# Substitutions in a minibinder against a Deinococcus CHRD domain-containing protein

The surface covered by the starting binder was a sheet of strands, rich in aromatic side chains, together with neighbouring loops and part of the N-terminal region of the target, a CHRD domain-containing protein from Deinococcus. The 91-residue binder faced it mainly with helices 2 and 3.

Target sequence: MQARTLILGVFSLILASCAQQVPAGTSGLFAKLQGSNVVPAVTTDAWGYANATLNGTDLNITGAFYRLSGKATSIELRQAKVGSNGGTVVCTLDIPEASREAKTGSFGKLCTAKDHGIQEDLVKTGNYYITVNTAANPAGEIRGQLGYE

Starting binder sequence: MEEDVRRFKRLLRRFKRIYDRTGSEYIFEAIYDIQFVLANIDNPKIALRMLKFAVDALEDAAPSLSGDPEFREIYREIKRVYREFKRRLQQ

Every structure and binding outcome here was computed, with nothing measured experimentally. Each round modified the current lead, the best design up to that point, and was judged against it. All substitutions were in the binder.

## Round 1: p.Asn43Phe

Binder Asn43, in the loop between helices 2 and 3, rested against target Val22. Replacing it with phenylalanine was predicted to be highly advantageous, and this became the current lead.

The ring kept Val22 and reached target Ser27, Gly28 and Thr53, probably filling space left open by glycine's missing side chain. Binder Ile46 also settled onto target Gly28 and Phe30, and binder Asn40 hydrogen-bonded to target Asn51.

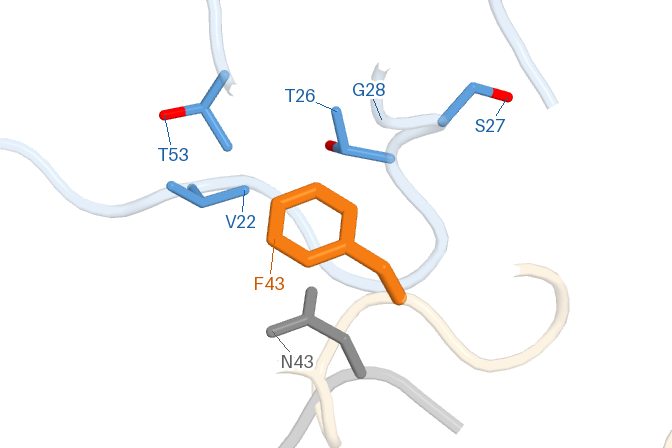
p.Asn43Phe near target Val22, Ser27, Gly28 and Thr53, with the old side chain gray, the new one orange and target residues blue. The close-ups each come from a single predicted structure, whose polar contacts are dashed; some don't hold up in repeat predictions, and the text doesn't count them.

## Round 2: p.Glu29Val, p.Asp33Glu, p.Phe36Gly, p.Phe53Met

On binder helix 2, Glu29 formed a salt bridge with target Arg67, Asp33 hydrogen-bonded to target Tyr49 and Tyr66, and Phe36 covered target Tyr49, Thr62, Gly63 and Ala64. Binder Phe53, on helix 3, met target Phe30, Trp47 and Tyr49.

The combination was predicted to be severely damaging, yielding no reliable complex. Losing two rings and a charge pair plausibly stripped too much from the interface.

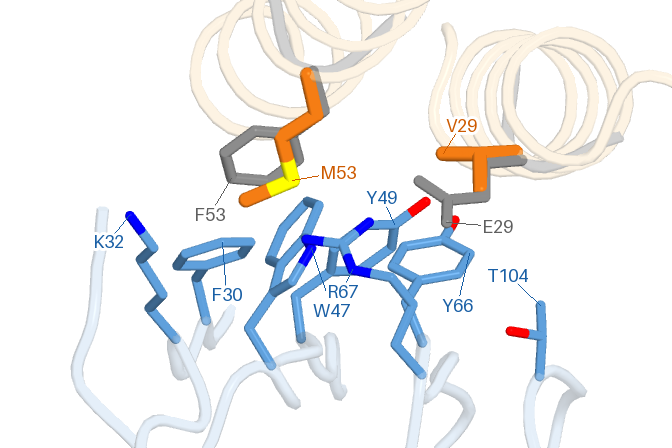
p.Phe53Met and p.Glu29Val, overlaid on the earlier pose, near target Phe30, Trp47, Tyr49 and Arg67.

## Round 3: p.Glu29Met, p.Asp33Val

The binder's two acids facing target Arg67, Tyr49 and Tyr66 became hydrophobic. Prediction marked the pair as very damaging, with no dependable placement. Neither replacement could pair with arginine or accept strong hydrogen bonds from tyrosine hydroxyls, suggesting that at least one acid mattered.

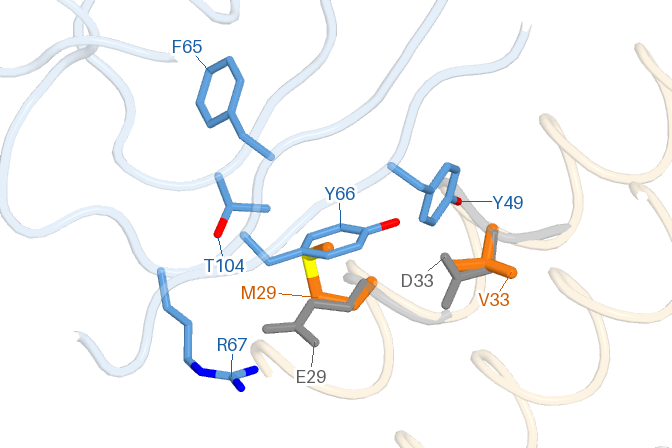
p.Glu29Met and p.Asp33Val, overlaid on the earlier pose, near target Tyr49, Tyr66 and Arg67.

## Round 4: p.Lys45Arg, p.Phe53Tyr

On binder helix 3, Lys45 touched target Glu149, while Phe53 sat against target Phe30, Trp47 and Tyr49. Together the substitutions were predicted to be advantageous, and both entered the current lead.

Arg45 hydrogen-bonded to the backbone of target Glu149, and Tyr53 kept the aromatic contacts while reaching target Lys32. Each preserved the old chemistry and extended its reach, so either could have supplied the gain.

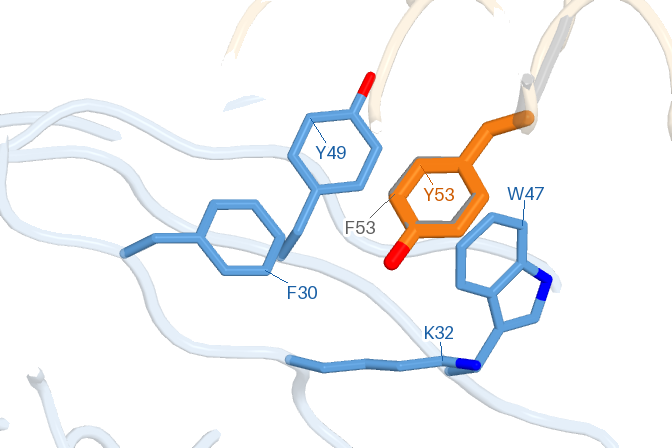
p.Phe53Tyr near target Phe30, Lys32, Trp47 and Tyr49, with the old binder overlaid on the new pose.

## Round 5: p.Lys16Val, p.Asp56Arg

Neither binder Lys16 on helix 1 nor Asp56 on helix 3 had a consistent target partner. The pair was predicted to be tolerated, without gain, and was not kept. Val16 touched target Ala3 and Ile7, apparently to little effect, while Arg56 found no lasting contact.

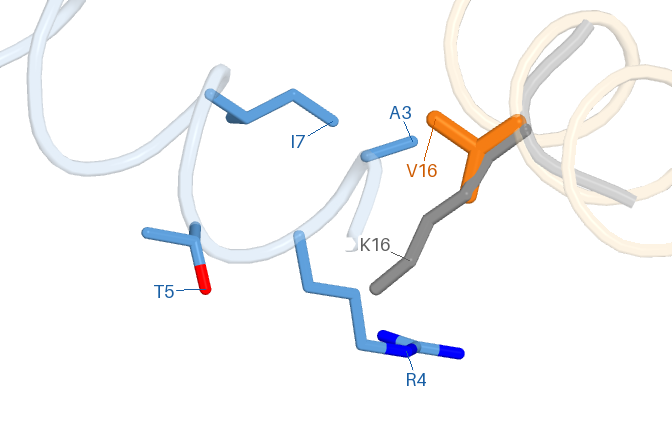
p.Lys16Val near target Ala3 and Ile7.

## Round 6: p.Tyr19Glu, p.Gln35Glu, p.Phe36Thr, p.Phe43Asn

Binder Tyr19 on helix 1 touched target Arg4, and Gln35 on helix 2 touched target Phe11. Binder Phe36 and Phe43 covered the patches around target Gly63 and Gly28.

The predicted effect was severely damaging, and the binder's position became uncertain. Undoing round 1 probably contributed, perhaps compounded by shrinking Phe36.

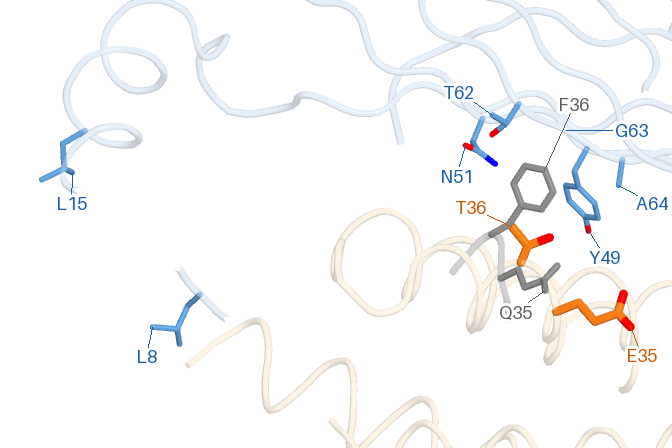
p.Phe36Thr and p.Gln35Glu near target Leu8, Leu15, Tyr49 and Gly63.

## Round 7: p.Asp20Tyr, p.Tyr26Leu, p.Glu29Ile, p.Arg49Gln

Binder Asp20 on helix 1 and Tyr26 on helix 2 only grazed target Arg4 and Arg67, respectively. Binder Glu29 paired with target Arg67, and Arg49 on helix 3 with target Glu149.

This set was predicted to be heavily damaging and gave no credible arrangement. The simultaneous removal of both salt bridges was a likely cause.

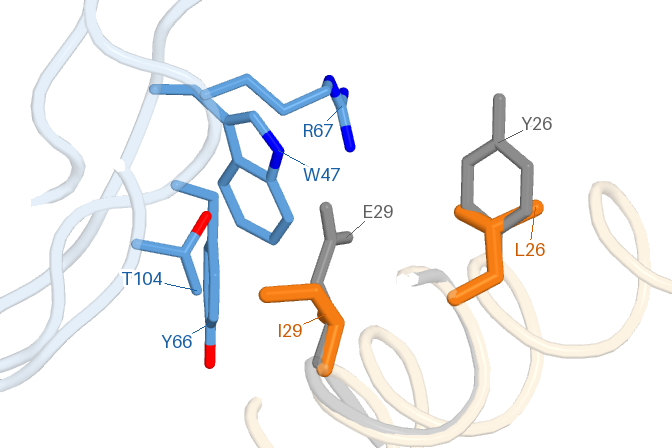
p.Glu29Ile and p.Tyr26Leu, overlaid on the earlier pose, near target Trp47, Tyr66 and Arg67.

## Round 8: p.Asp20Ser, p.Gln35Arg, p.Ala39Val, p.Phe43Tyr

Binder Asp20 brushed target Arg4, Gln35 met target Phe11, and Ala39 on helix 2 had no regular partner. Binder Phe43 spanned target Val22, Thr26, Ser27, Gly28 and Thr53. The four were predicted to be damaging.

Tyr43 kept that patch except Val22, Ser20 and Arg35 made no stable contacts, and Val39 skimmed target Asn51 and Thr62. Binder Met50 also lost target Asn51. Several small losses may have added up.

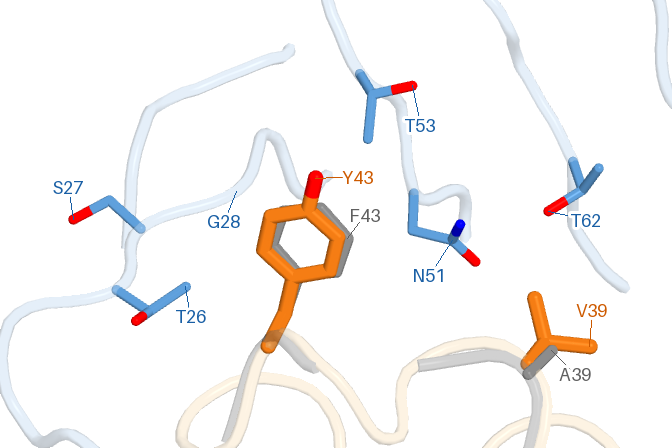
p.Phe43Tyr and p.Ala39Val near target Gly28, Asn51, Thr53 and Thr62, with the old binder overlaid on the new pose.

## Round 9: p.Asp33Trp, p.Gln35Ile, p.Phe36Met, p.Ile46Trp

Binder Asp33 bonded to target Tyr49 and Tyr66, Gln35 touched target Phe11, and Phe36 lay over target Gly63. Binder Ile46, on helix 3, fitted against target Gly28 and Phe30.

Modelling predicted a strongly damaging result, with no settled complex. Two tryptophans may have crowded the sheet, and the acid's hydrogen bonds were sacrificed too.

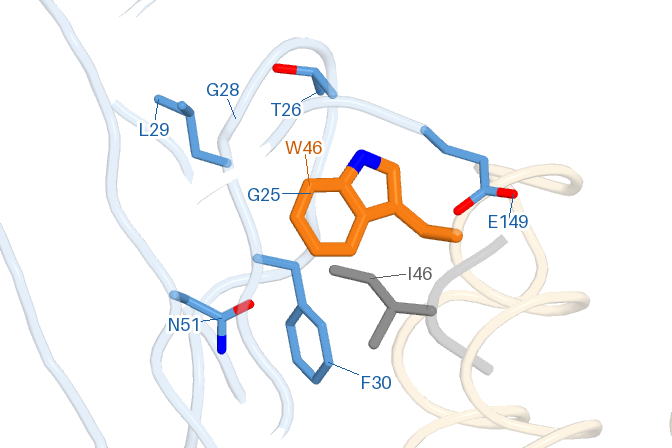
p.Ile46Trp near target Gly28, Phe30 and Asn51.

## Round 10: p.Asp20Glu, p.Tyr32Arg, p.Arg49His, p.Met50Lys

Binder Asp20 lightly touched target Arg4, and Tyr32 on helix 2 covered target Tyr66, Thr104, Gly105 and Ser106. On binder helix 3, Arg49 paired with target Glu149, and Met50 contacted target Tyr49 and Asn51.

These were predicted to be very damaging, leaving the docking unresolved. Placing charges at two packing positions while shortening the salt-bridging arginine could explain it.

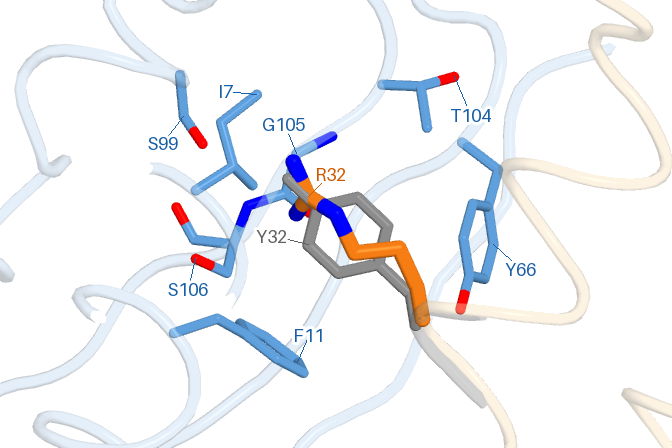
p.Tyr32Arg, overlaid on the earlier pose, near target Tyr66, Thr104, Gly105 and Ser106.

## Round 11: p.Asp42Gly

Binder Asp42, in the loop beside Phe43, had no persistent contact. Glycine was predicted to be tolerated, leaving the current lead in place. It just brushed target Val22, suggesting that the acid had contributed little.

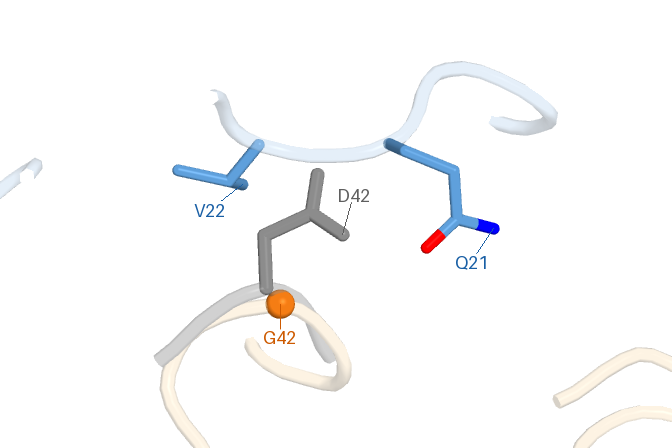
p.Asp42Gly near target Gln21 and Val22.

## Round 12: p.Lys16Val

Binder Lys16, which lacked a regular partner, was now replaced alone. Valine was predicted to be tolerated but brought no improvement and was set aside. It touched target Ile7, so extra packing on this N-terminal stretch again seemed unimportant.

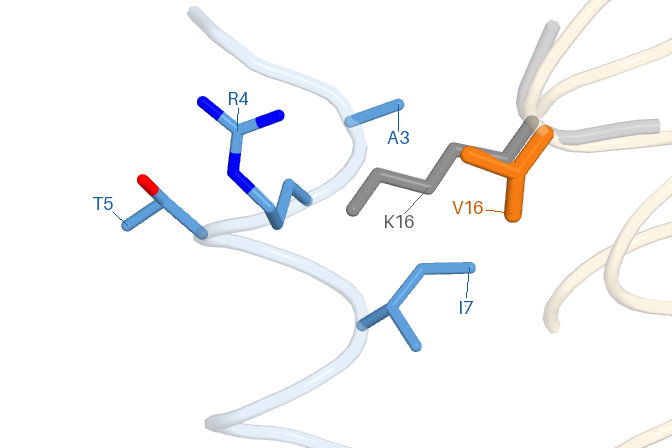
p.Lys16Val near target Ala3, Arg4 and Ile7.

## Round 13: p.Asp20Asn, p.Glu29Tyr, p.Tyr32His, p.Ala39Val

Binder Asp20 grazed target Arg4, Glu29 paired with target Arg67, Tyr32 covered the patch around target Gly105, and Ala39 had no steady partner. The prediction for this group was severely damaging.

The binder shifted. Tyr29 met target Trp47 and Tyr66, His32 merely skimmed Tyr66, and binder Asp33 lost its hydrogen bond to that residue. Asn20 and Val39 added almost nothing. New aromatic packing apparently could not offset the lost polar bonds and Tyr32 coverage.

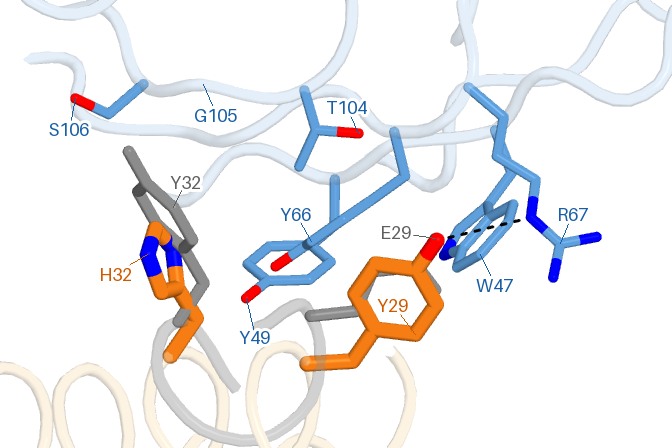
p.Tyr32His and p.Glu29Tyr near target Trp47, Tyr66, Arg67 and Gly105.

## Round 14: p.Asp20Tyr, p.Phe36Val

Binder Asp20 made marginal contact with target Arg4, whereas Phe36 lay across target Tyr49, Thr62, Gly63 and Ala64. The pair was predicted to be highly damaging, with no trustworthy pose. Valine was probably too short to cover that patch, although Tyr20 could not be ruled out.

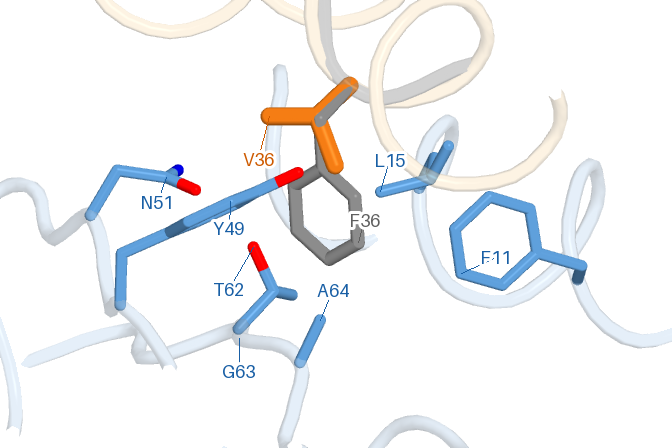
p.Phe36Val, overlaid on the earlier pose, near target Tyr49, Thr62, Gly63 and Ala64.

## Round 15: p.Tyr19His, p.Met50Gln

Binder Tyr19 leaned on target Arg4, and Met50 on target Tyr49 and Asn51. Changing both was predicted to be damaging.

His19 lost its partner. Gln50 hydrogen-bonded to target Tyr49 and Asn51, but the binder moved, its Phe36 leaving target Ala64 and its Ile46 leaving target Phe30. The new bonds may not have repaid the lost packing.

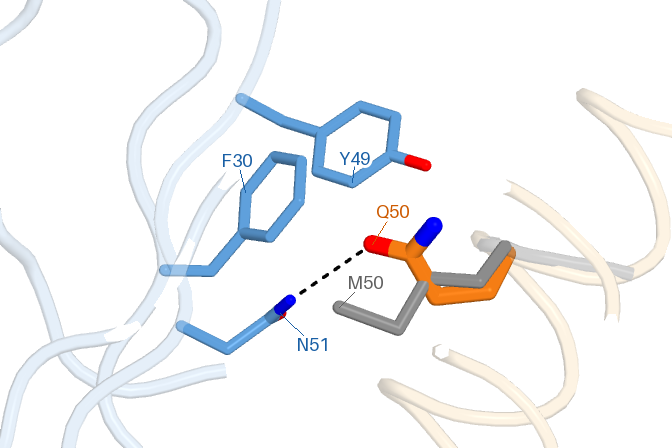
p.Met50Gln near target Phe30, Tyr49 and Asn51.

## Round 16: p.Asp20Glu

Binder Asp20, at the fringe of target Arg4, was lengthened by one carbon. This was predicted to be tolerated, with no benefit, and was not adopted. Glu20 made equally faint contact, which pointed to the other substitutions as the trouble in round 10.

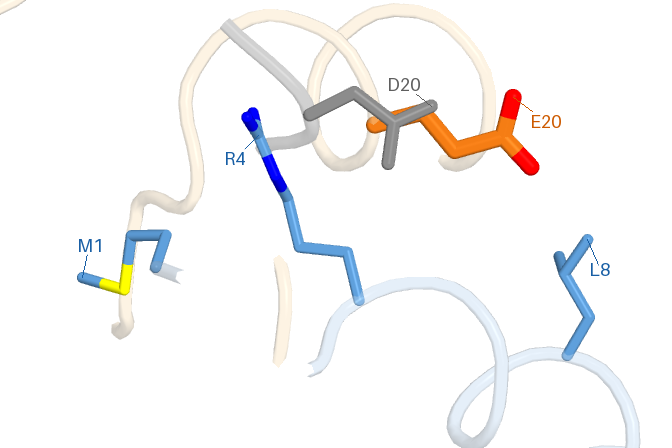
p.Asp20Glu near target Met1, Arg4 and Leu8.

## Round 17: p.Asp42Asn

Binder Asp42, without a steady partner, became its neutral amide. The current lead stayed, as asparagine was predicted to be simply tolerated. Asn42 touched target Val22 and made a backbone-to-backbone hydrogen bond with target Gly25; the contacts did not explain why no gain followed.

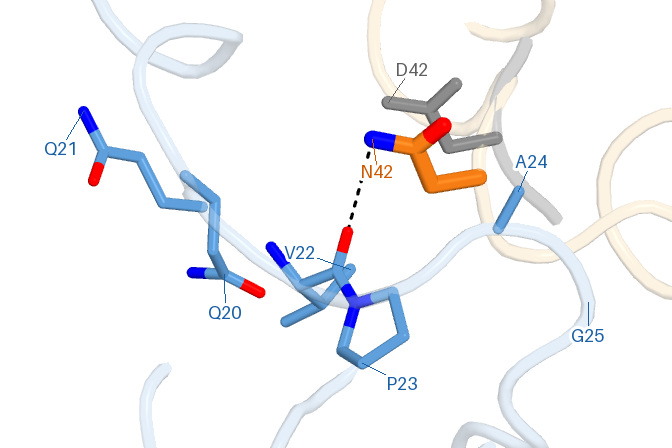
p.Asp42Asn near target Val22 and Gly25.

## Round 18: p.Phe28Leu, p.Ala39Gln, p.Asp42Gly, p.Met50Leu

Binder Phe28 on helix 2 touched target Thr104, Ala39 and Asp42 lacked regular partners, and Met50 met target Tyr49 and Asn51. The set was predicted to be advantageous, and all four were carried forward.

Leu28 kept target Thr104, Gln39 hydrogen-bonded to target Thr62, and Leu50 nestled against target Phe30 and Tyr49, although binder Asn40 lost its bond to target Asn51. Gly42 had been neutral alone, so the gain probably arose among the other three, perhaps from the new bond or leucine's fit against the aromatics.

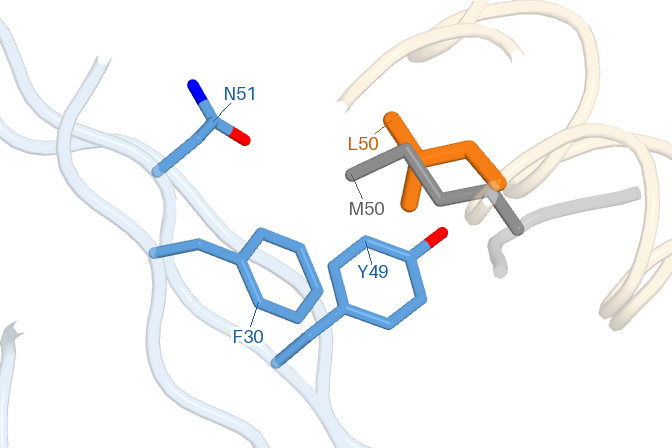
p.Met50Leu near target Phe30, Tyr49 and Asn51.

## The resulting design

The round 18 design was best overall, predicted to be far better than the start and with a confidently modelled interface. It carried p.Phe28Leu, p.Ala39Gln, p.Asp42Gly, p.Asn43Phe, p.Lys45Arg, p.Met50Leu and p.Phe53Tyr.

Final binder sequence: MEEDVRRFKRLLRRFKRIYDRTGSEYILEAIYDIQFVLQNIGFPRIALRLLKYAVDALEDAAPSLSGDPEFREIYREIKRVYREFKRRLQQ

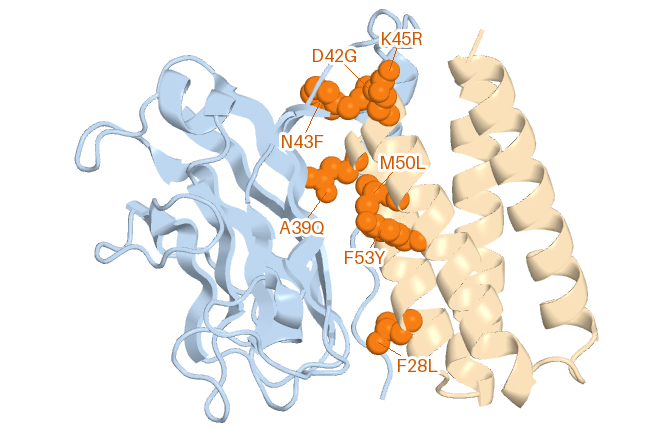
The whole final complex, with the target pale blue, the binder pale orange and side chains differing from the start as orange spheres.

## What this target wants from a binder

The predictions favored aromatic rings over the target's glycine-centred patches: binder Phe43 over Gly28, Phe36 over Gly63 and Tyr32 over Gly105. Only Phe43 was isolated as a gain; the other preferences were inferred from combined substitutions. Target Phe30, Trp47 and Tyr49 suited hydrophobic or aromatic partners, supplied by binder Ile46, Leu50 and Tyr53.

Around that packing, the models favored matched polar groups: binder Glu29 for target Arg67, Asp33 for the target Tyr49 and Tyr66 hydroxyls, Arg45 and Arg49 for target Glu149, and possibly Gln39 for target Thr62.

They disfavored variants that replaced those acids with hydrophobic residues, removed the rings, or put polar side chains at binder position 50. Added contacts from binder positions 16 and 42 to the target's N-terminal region brought no predicted benefit on their own.